The target is the ISPpu9 transposase.

Target sequence: MAEAKSKLKIINPDAAGIDIGSTVHYVCVPEGRDKQHIQKFGCFTVDLHNLAKWLKKCQVRTVAMESTGVYWIPLFQILESYKFEVKLVNARHVKNVPGRKSDVQDCQWLQQLHSYGLLQGSFRPENLFKISER

Starting binder sequence: MSYEEGLRLARRLLADVIEKGGSVEEAYRIAAKYLGEDIVENFMKQVKEMKLSDEEAIEALIELLAKFFQYFYYEELQ

A model of the two together, with the target as the first chain:
């Protein structure tokens, strides 16, 4: 296997990372699943369905995304309707980061962390059920 | 930066631990300044679950730091 010498193990090979925005979301899937493995989508319902369909095309099974603010909620509901496993994470993962930072790099990093299984202690799913019932 | 440049930086940051036989806990403390304490805590749990040796854990940590540096630019690289 290409990773025979690597000690950093991929736990979730079909993982995507999503950087949540107020107007656009940036989505990263594993390299090789599409010619452009990083894409952006709008926040209208049709855009969120296109996002979910693209994830299916890329054979993604599990998604990590931020749960800060409220802009993640419509996407979360649509992703669940498409039967994705969704891991909600706190956006405050990185501190003391000088230099360049962009939404593209944020979704890439989140995808990598999820693929390695390093995203734990996230927002609990039963709290989300309470939100959706309201 | 490139992943290989990130590897060189990560090894330089952990040189005292690697070369002087310092504790793996010192390596985790150094890494937490970049990756954040939450990520390093999750990494330590994986090390325990996978039963990695200290040497294997340090190599995995170097790889993770290199990926971080690949995606983000730091002034310390200058």
């Amino acid at each position: 296997m290409a990773e025979a010498k690597s000690k950093l193990k991929i736990i979730n090979p079909d993982a995507a990372g999503i950087d949540i925005g107020s107007t656009v979301h940036y989505v990263c899937v594993p390299e090789g699943r599409d010619k452009q493995h990083i894409q952006k989508f709008g926040c209208f319902t049709v855009d969120l369905h296109n996002l979910a369909k693209w994830l299916k095309k890329c054979q993604v099974r599990t998604v990590a995304m931020e749960s800060t603010g409220v802009y993640w909620i419509p996407l979360f509901q649509i992703l669940e309707s498409y039967k994705f496993e969704v891991k909600l994470v706190n956006a405050r993962h990185v501190k003391n980061v000088p230099g360049r930072k962009s939404d593209v790099q944020d979704c890439q990093w989140l995808q990598q962390l999820h693929s390695y299984g390093l995203l734990q202690g996230s927002f609990r799913p039963e709290n989300l059920f309470k939100i959706s019932e309201r | 930066m490139s992943y290989e440049e990130g590897l060189r930086l990560a090894r330089r940051l952990l040189a005292d631990v690697i070369e002087k036989g310092g504790s793996v806990e010192e390596a985790y403390r150094i890494a937490a300044k970049y990756l954040g304490e939450d990520i390093v805590e999750n990494f330590m749990k994986q090390v325990k679950e996978m039963k990695l040796s200290d040497e294997e854990a340090i190599e995995a940590l170097i790889e993770l730091l290199a990926k971080f540096f690949q995606y983000f630019y730091y002034e310390e690289l200058q």

All structures and binding changes here are computed predictions for each variant, not measurements.

## E59A and Y71W

Together, E59A and Y71W loosen the binder's predicted hold on the target. Both sit in helix 4, where Glu59 only grazes target Lys7. Tyr71 lies against target Gln108, Trp109 and Gln112, whereas tryptophan retains just Gln108 and the backbone hydrogen bond to Gln105. Binder Leu64 also loses Trp109. A poorer fit of the larger ring is plausible, though neither mutation is tested alone.

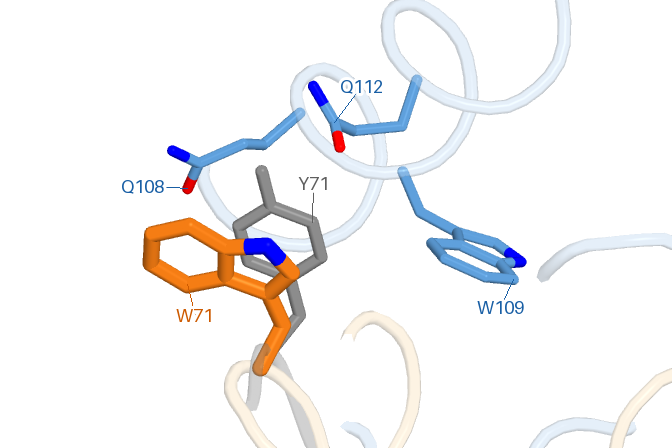
Y71W beside target Gln108, Trp109 and Gln112, with the old side chain gray, the new one orange and target residues blue. Dashes in these pictures mark polar contacts in a single prediction; the text goes by what most predictions agree on, which may be fewer bonds.

## L64I

The L64I mutation severely compromises predicted affinity. From helix 4, Leu64 reaches a hydrophobic cluster of target Leu8, Trp109, Tyr116 and Leu118; isoleucine touches only Leu8. Since the two are equally large and similarly hydrophobic, shape probably matters here.

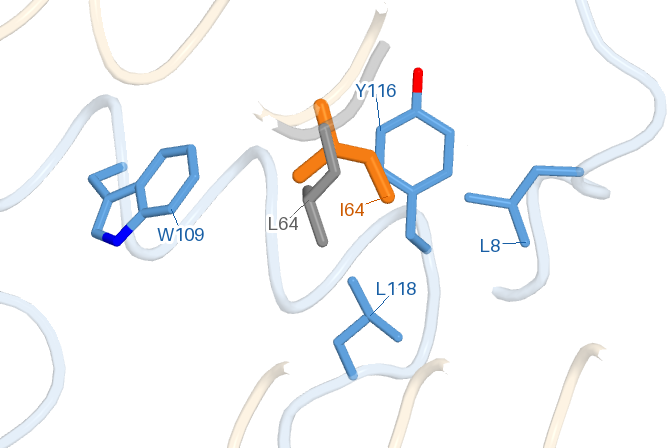
L64I with target Leu8, Trp109, Tyr116 and Leu118.

## M50Q

The M50Q mutant's engagement with the target likely remains steady. Met50, in helix 3, rests on target Lys9 and Ile11. Glutamine gives up Ile11 but hydrogen-bonds to the Lys9 backbone, perhaps a fair exchange. Binder Glu56 also loses its salt bridge to target Lys7 without evident net cost.

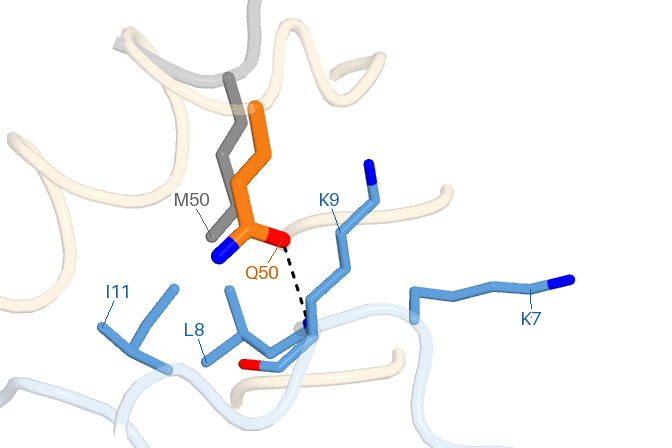
M50Q near target Lys9 and Ile11.

## E63Q and K67R

E63Q and K67R, both in helix 4, leave the modelled hold far looser. Glu63 hydrogen-bonds to target Ser6 and the backbone of Lys7 and Leu8, while glutamine bonds only to the Ser6 backbone. Arginine at 67 trades target Tyr116 for Gln112. Losing a carboxylate suited to backbone NH groups may explain the drop, but arginine could contribute.

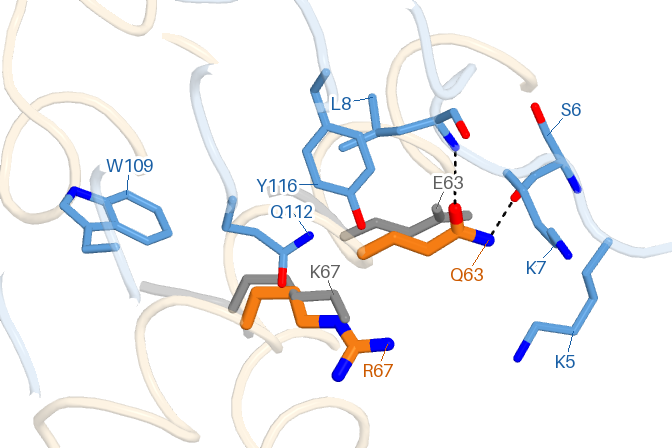
E63Q and K67R with target Ser6, Lys7, Leu8, Gln112 and Tyr116.

## N42D

The N42D mutation spares predicted affinity. Asn42, in helix 3, touches target Leu118 and hydrogen-bonds to its backbone. Aspartate stays against Leu118 but bonds to the backbone of Gln120 and Gly121 instead, suggesting that this loop offers a small polar residue several partners.

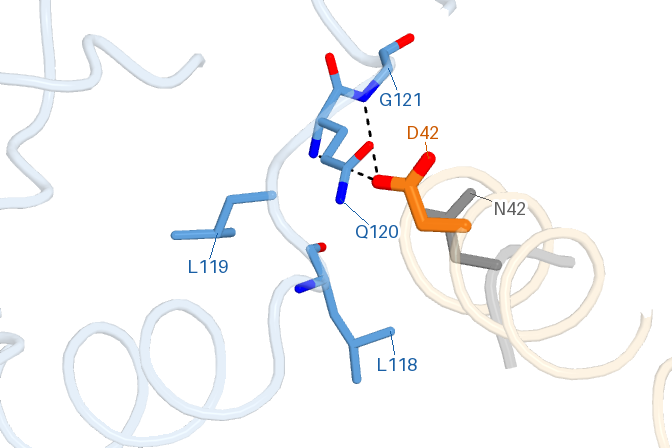
N42D along the target loop from Leu118 to Gly121.

## N42Y and L64Y

With N42Y and L64Y, engagement likely fades sharply. Tyrosines replace both the asparagine at the target's Leu118 loop and the leucine in its hydrophobic cluster. Crowding is conceivable, but the complex is too uncertain to assign new contacts or blame either mutation.

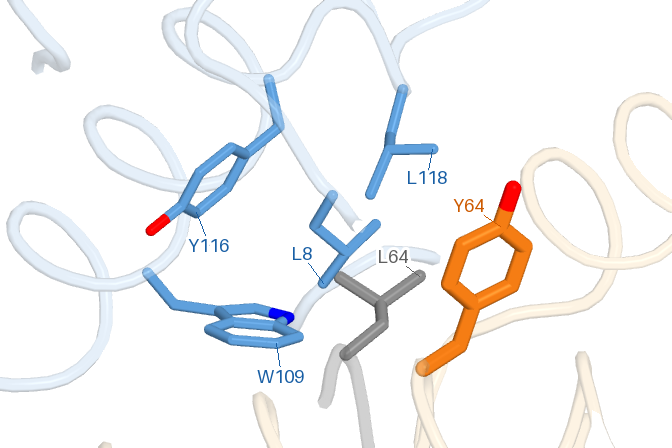
L64Y with target Leu8, Trp109, Tyr116 and Leu118.

## Q46S

Q46S leaves the predicted hold about as it was. Gln46, in helix 3, hydrogen-bonds to the backbone of target Tyr116, while the shorter serine merely brushes Leu118. That bond appears dispensable.

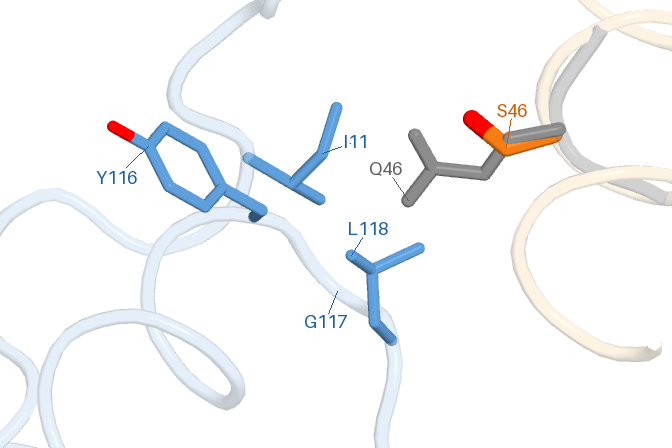
Q46S near target Tyr116 and Leu118.

## F72M and Y74K

The F72M and Y74K mutations have little effect on predicted affinity. Late in helix 4, Phe72 contacts target Val97, Lys101, Gln105 and Trp109; methionine keeps only Lys101. Position 74 exchanges tyrosine's contact with target Pro98 for a backbone hydrogen bond to Gln105. Either this end is forgiving or the changes offset each other.

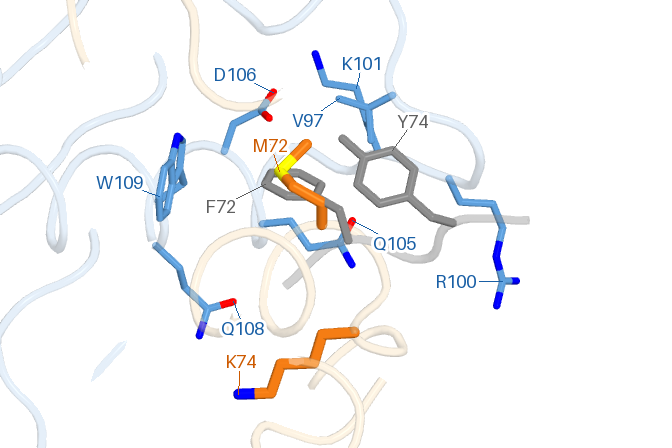
F72M and Y74K with target Val97, Lys101, Gln105 and Trp109.

## K67W

The K67W mutant's engagement likely weakens greatly. Lys67 leans on target Tyr116, and tryptophan adds Leu8 and Gln112. However, binder Glu63 loses its nonpolar contact with Leu8, and Glu56 and Ala60 lose theirs with target Lys7. The bulky ring may gain its contacts by disturbing those of its neighbors.

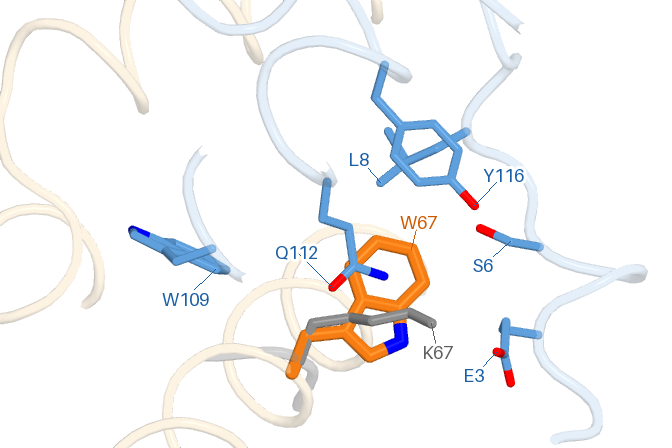
K67W among target Leu8, Gln112 and Tyr116.

## L64W

L64W loosens the computed hold. Tryptophan preserves leucine's target partners and adds Gln112, but binder Glu63 loses its hydrogen bond to target Ser6, and Glu56 parts from Lys7. As with isoleucine, a hydrophobic side chain is not enough: leucine's size and shape seem to fit best.

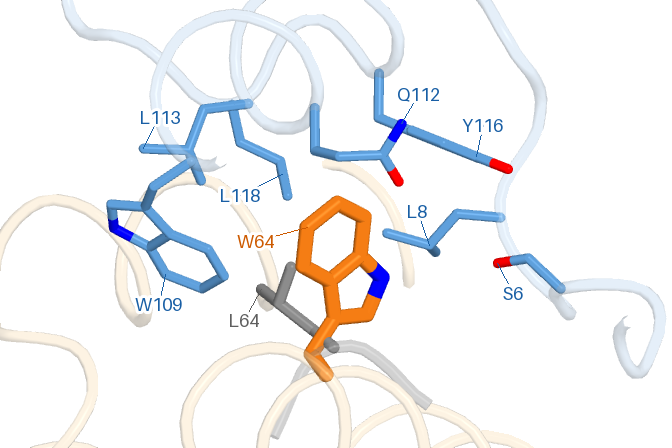
L64W with target Leu8, Trp109, Gln112, Tyr116 and Leu118.

## K67I and E76L

The K67I and E76L mutations boost predicted affinity, and this mutant becomes the parent sequence. Ile67 keeps target Tyr116 and adds Trp109 and Gln112, although binder Leu64 loses Tyr116. Near the end of helix 4, Glu76 scarcely reaches target Pro98, whereas leucine settles against Val97. Both replace a charge with a compact hydrophobic group beside nonpolar surface, a plausible benefit that cannot be divided between them.

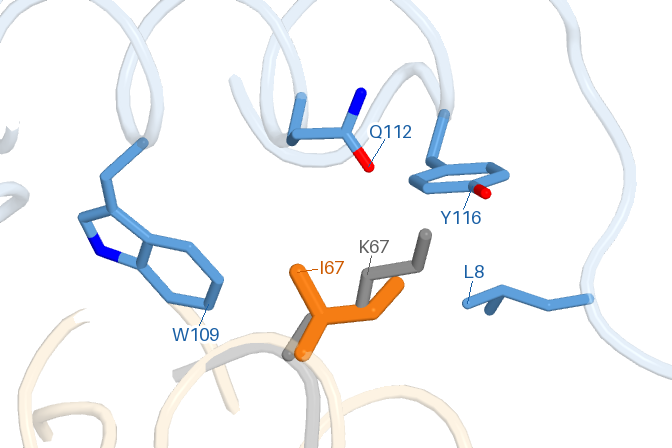
K67I beside target Trp109, Gln112 and Tyr116.

## E59Y and Y71H

With E59Y and Y71H, engagement likely fades relative to the new parent. Glu59 touches target Lys7 in that parent, but tyrosine finds no lasting partner. Histidine keeps all of Tyr71's contacts, while binder Phe43 loses target Leu118 and Met50 loses Lys9. These changes do not reveal which mutation is responsible.

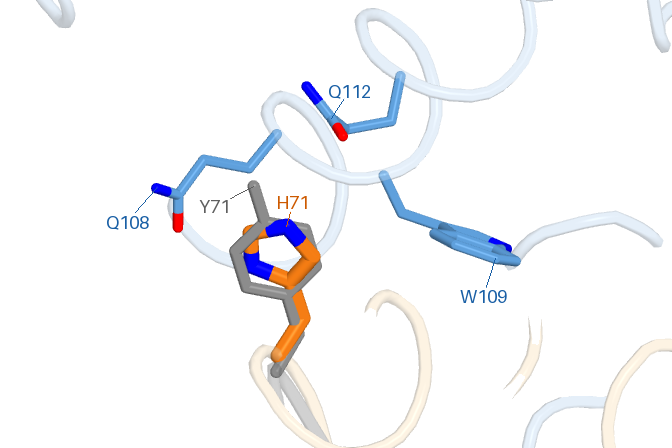
Y71H beside target Gln108, Trp109 and Gln112.

## E75D

E75D leaves the predicted hold essentially unchanged. Glu75, in helix 4, only skims target Gln105 and the Pro98 to Arg100 loop, and the shorter aspartate makes no consistent contact. There is apparently little to lose here.

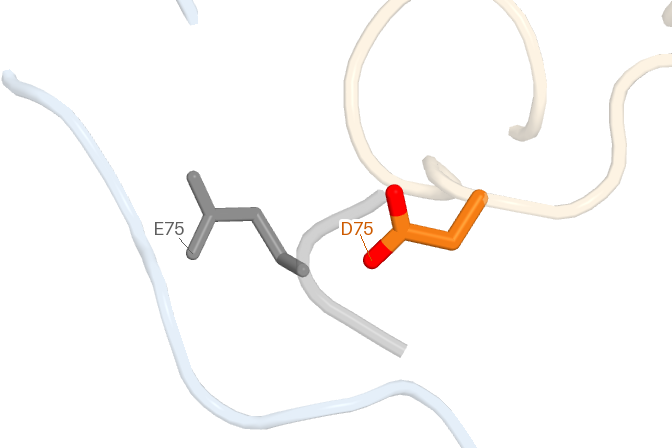
E75D, with the old binder laid onto the new pose and no target residue close enough to draw.

## D38R

The D38R mutation raises predicted affinity and joins K67I and E76L in the parent sequence. Asp38, in helix 3, forms a salt bridge with target Arg92; arginine gives that up and lies against His93. Its long, flat-ended side chain may suit the histidine ring, though the contacts alone do not explain why this outweighs a salt bridge.

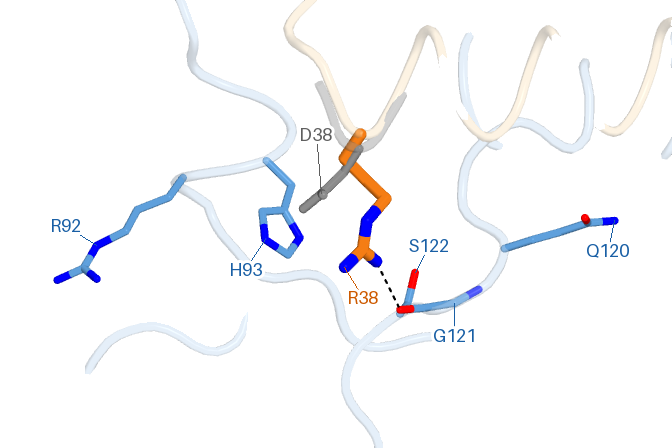
D38R near target Arg92 and His93.

## G36Y

The G36Y mutant's engagement likely falls steeply. Gly36, in the loop between helices 2 and 3, lightly touches target Asn96. Tyrosine finds no stable contact and the binder shifts, separating Arg38 from target His93 and breaking Tyr71's backbone bond to target Gln105. The turn may need glycine's backbone freedom.

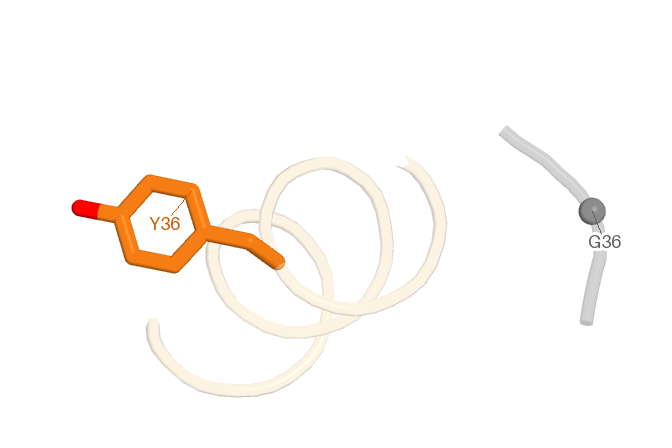
G36Y, with the old binder laid onto the new pose and no target residue near enough to show.

## N42W

N42W weakens the modelled hold. In this parent, Asn42 hydrogen-bonds to the backbone of target Leu118 and Gln120. Tryptophan covers Leu118, Leu119 and Gln120 but makes neither bond, and binder Leu76 loses target Val97. Given that aspartate is tolerated, hydrogen bonding seems more valuable here than bulk.

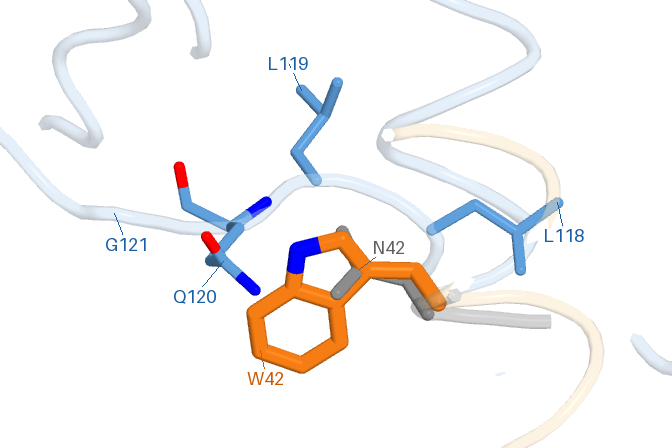
N42W against target Leu118, Leu119 and Gln120.

## L35H

The L35H mutation greatly reduces predicted affinity. Leu35, in helix 2, contacts target Trp109, and so does histidine. Yet binder Leu64 and Ile67 both lose Trp109, and Leu64 also loses target Leu8. A polar ring probably unsettles this hydrophobic center, and new backbone bonds to target Asn96 do not compensate.

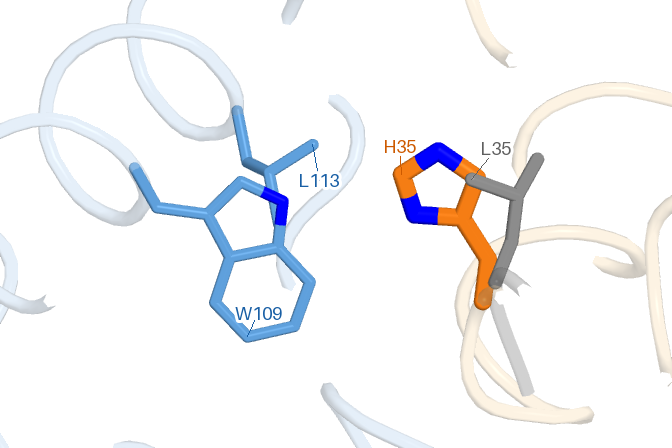
L35H with target Trp109 and Leu113.

## The resulting design

The best design carries D38R, K67I and E76L. It has a confidently modelled interface and is predicted to bind far better than the starting sequence.

Final sequence: MSYEEGLRLARRLLADVIEKGGSVEEAYRIAAKYLGERIVENFMKQVKEMKLSDEEAIEALIELLAIFFQYFYYELLQ

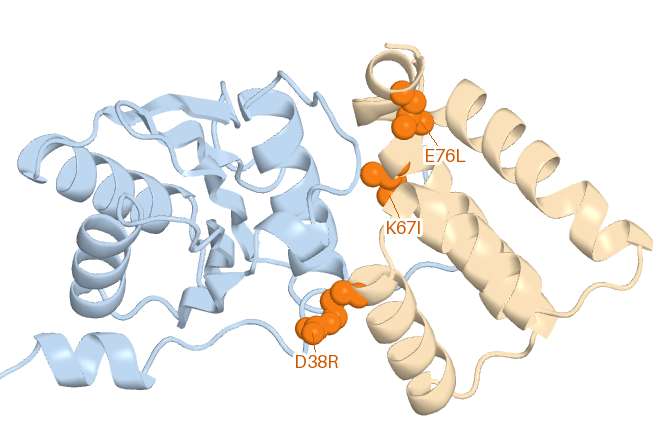
The final complex, with the target pale blue, the binder pale orange and side chains that differ from the start as orange spheres.

## What the target wants

The predictions favor a close-fitting hydrophobic surface around target Trp109, supplied by binder Leu35, Leu64, Ile67, Phe68, Tyr71 and Phe72. Leucine is preferred at 35 and 64. Ile67 and Leu76, the latter on target Val97, are favored as a pair. Tyrosine is the safest choice at 71, though its replacements are tested only alongside mutations at 59.

Around that center, the predictions favor arginine at 38 against target His93, a small hydrogen-bonding residue at 42 for the Leu118 loop, and glycine at 36. Glu63 is worth keeping for its bonds to target Ser6 through Leu8, although its role is not isolated. Positions 46, 50 and 75, and 72 with 74, tolerate the substitutions tried.

The changes to avoid are large aromatics at 36, 42, 64 and 67, isoleucine at 64 and histidine at 35. Extra contacts at one position can come with weaker predicted binding when the rest of the interface gives way.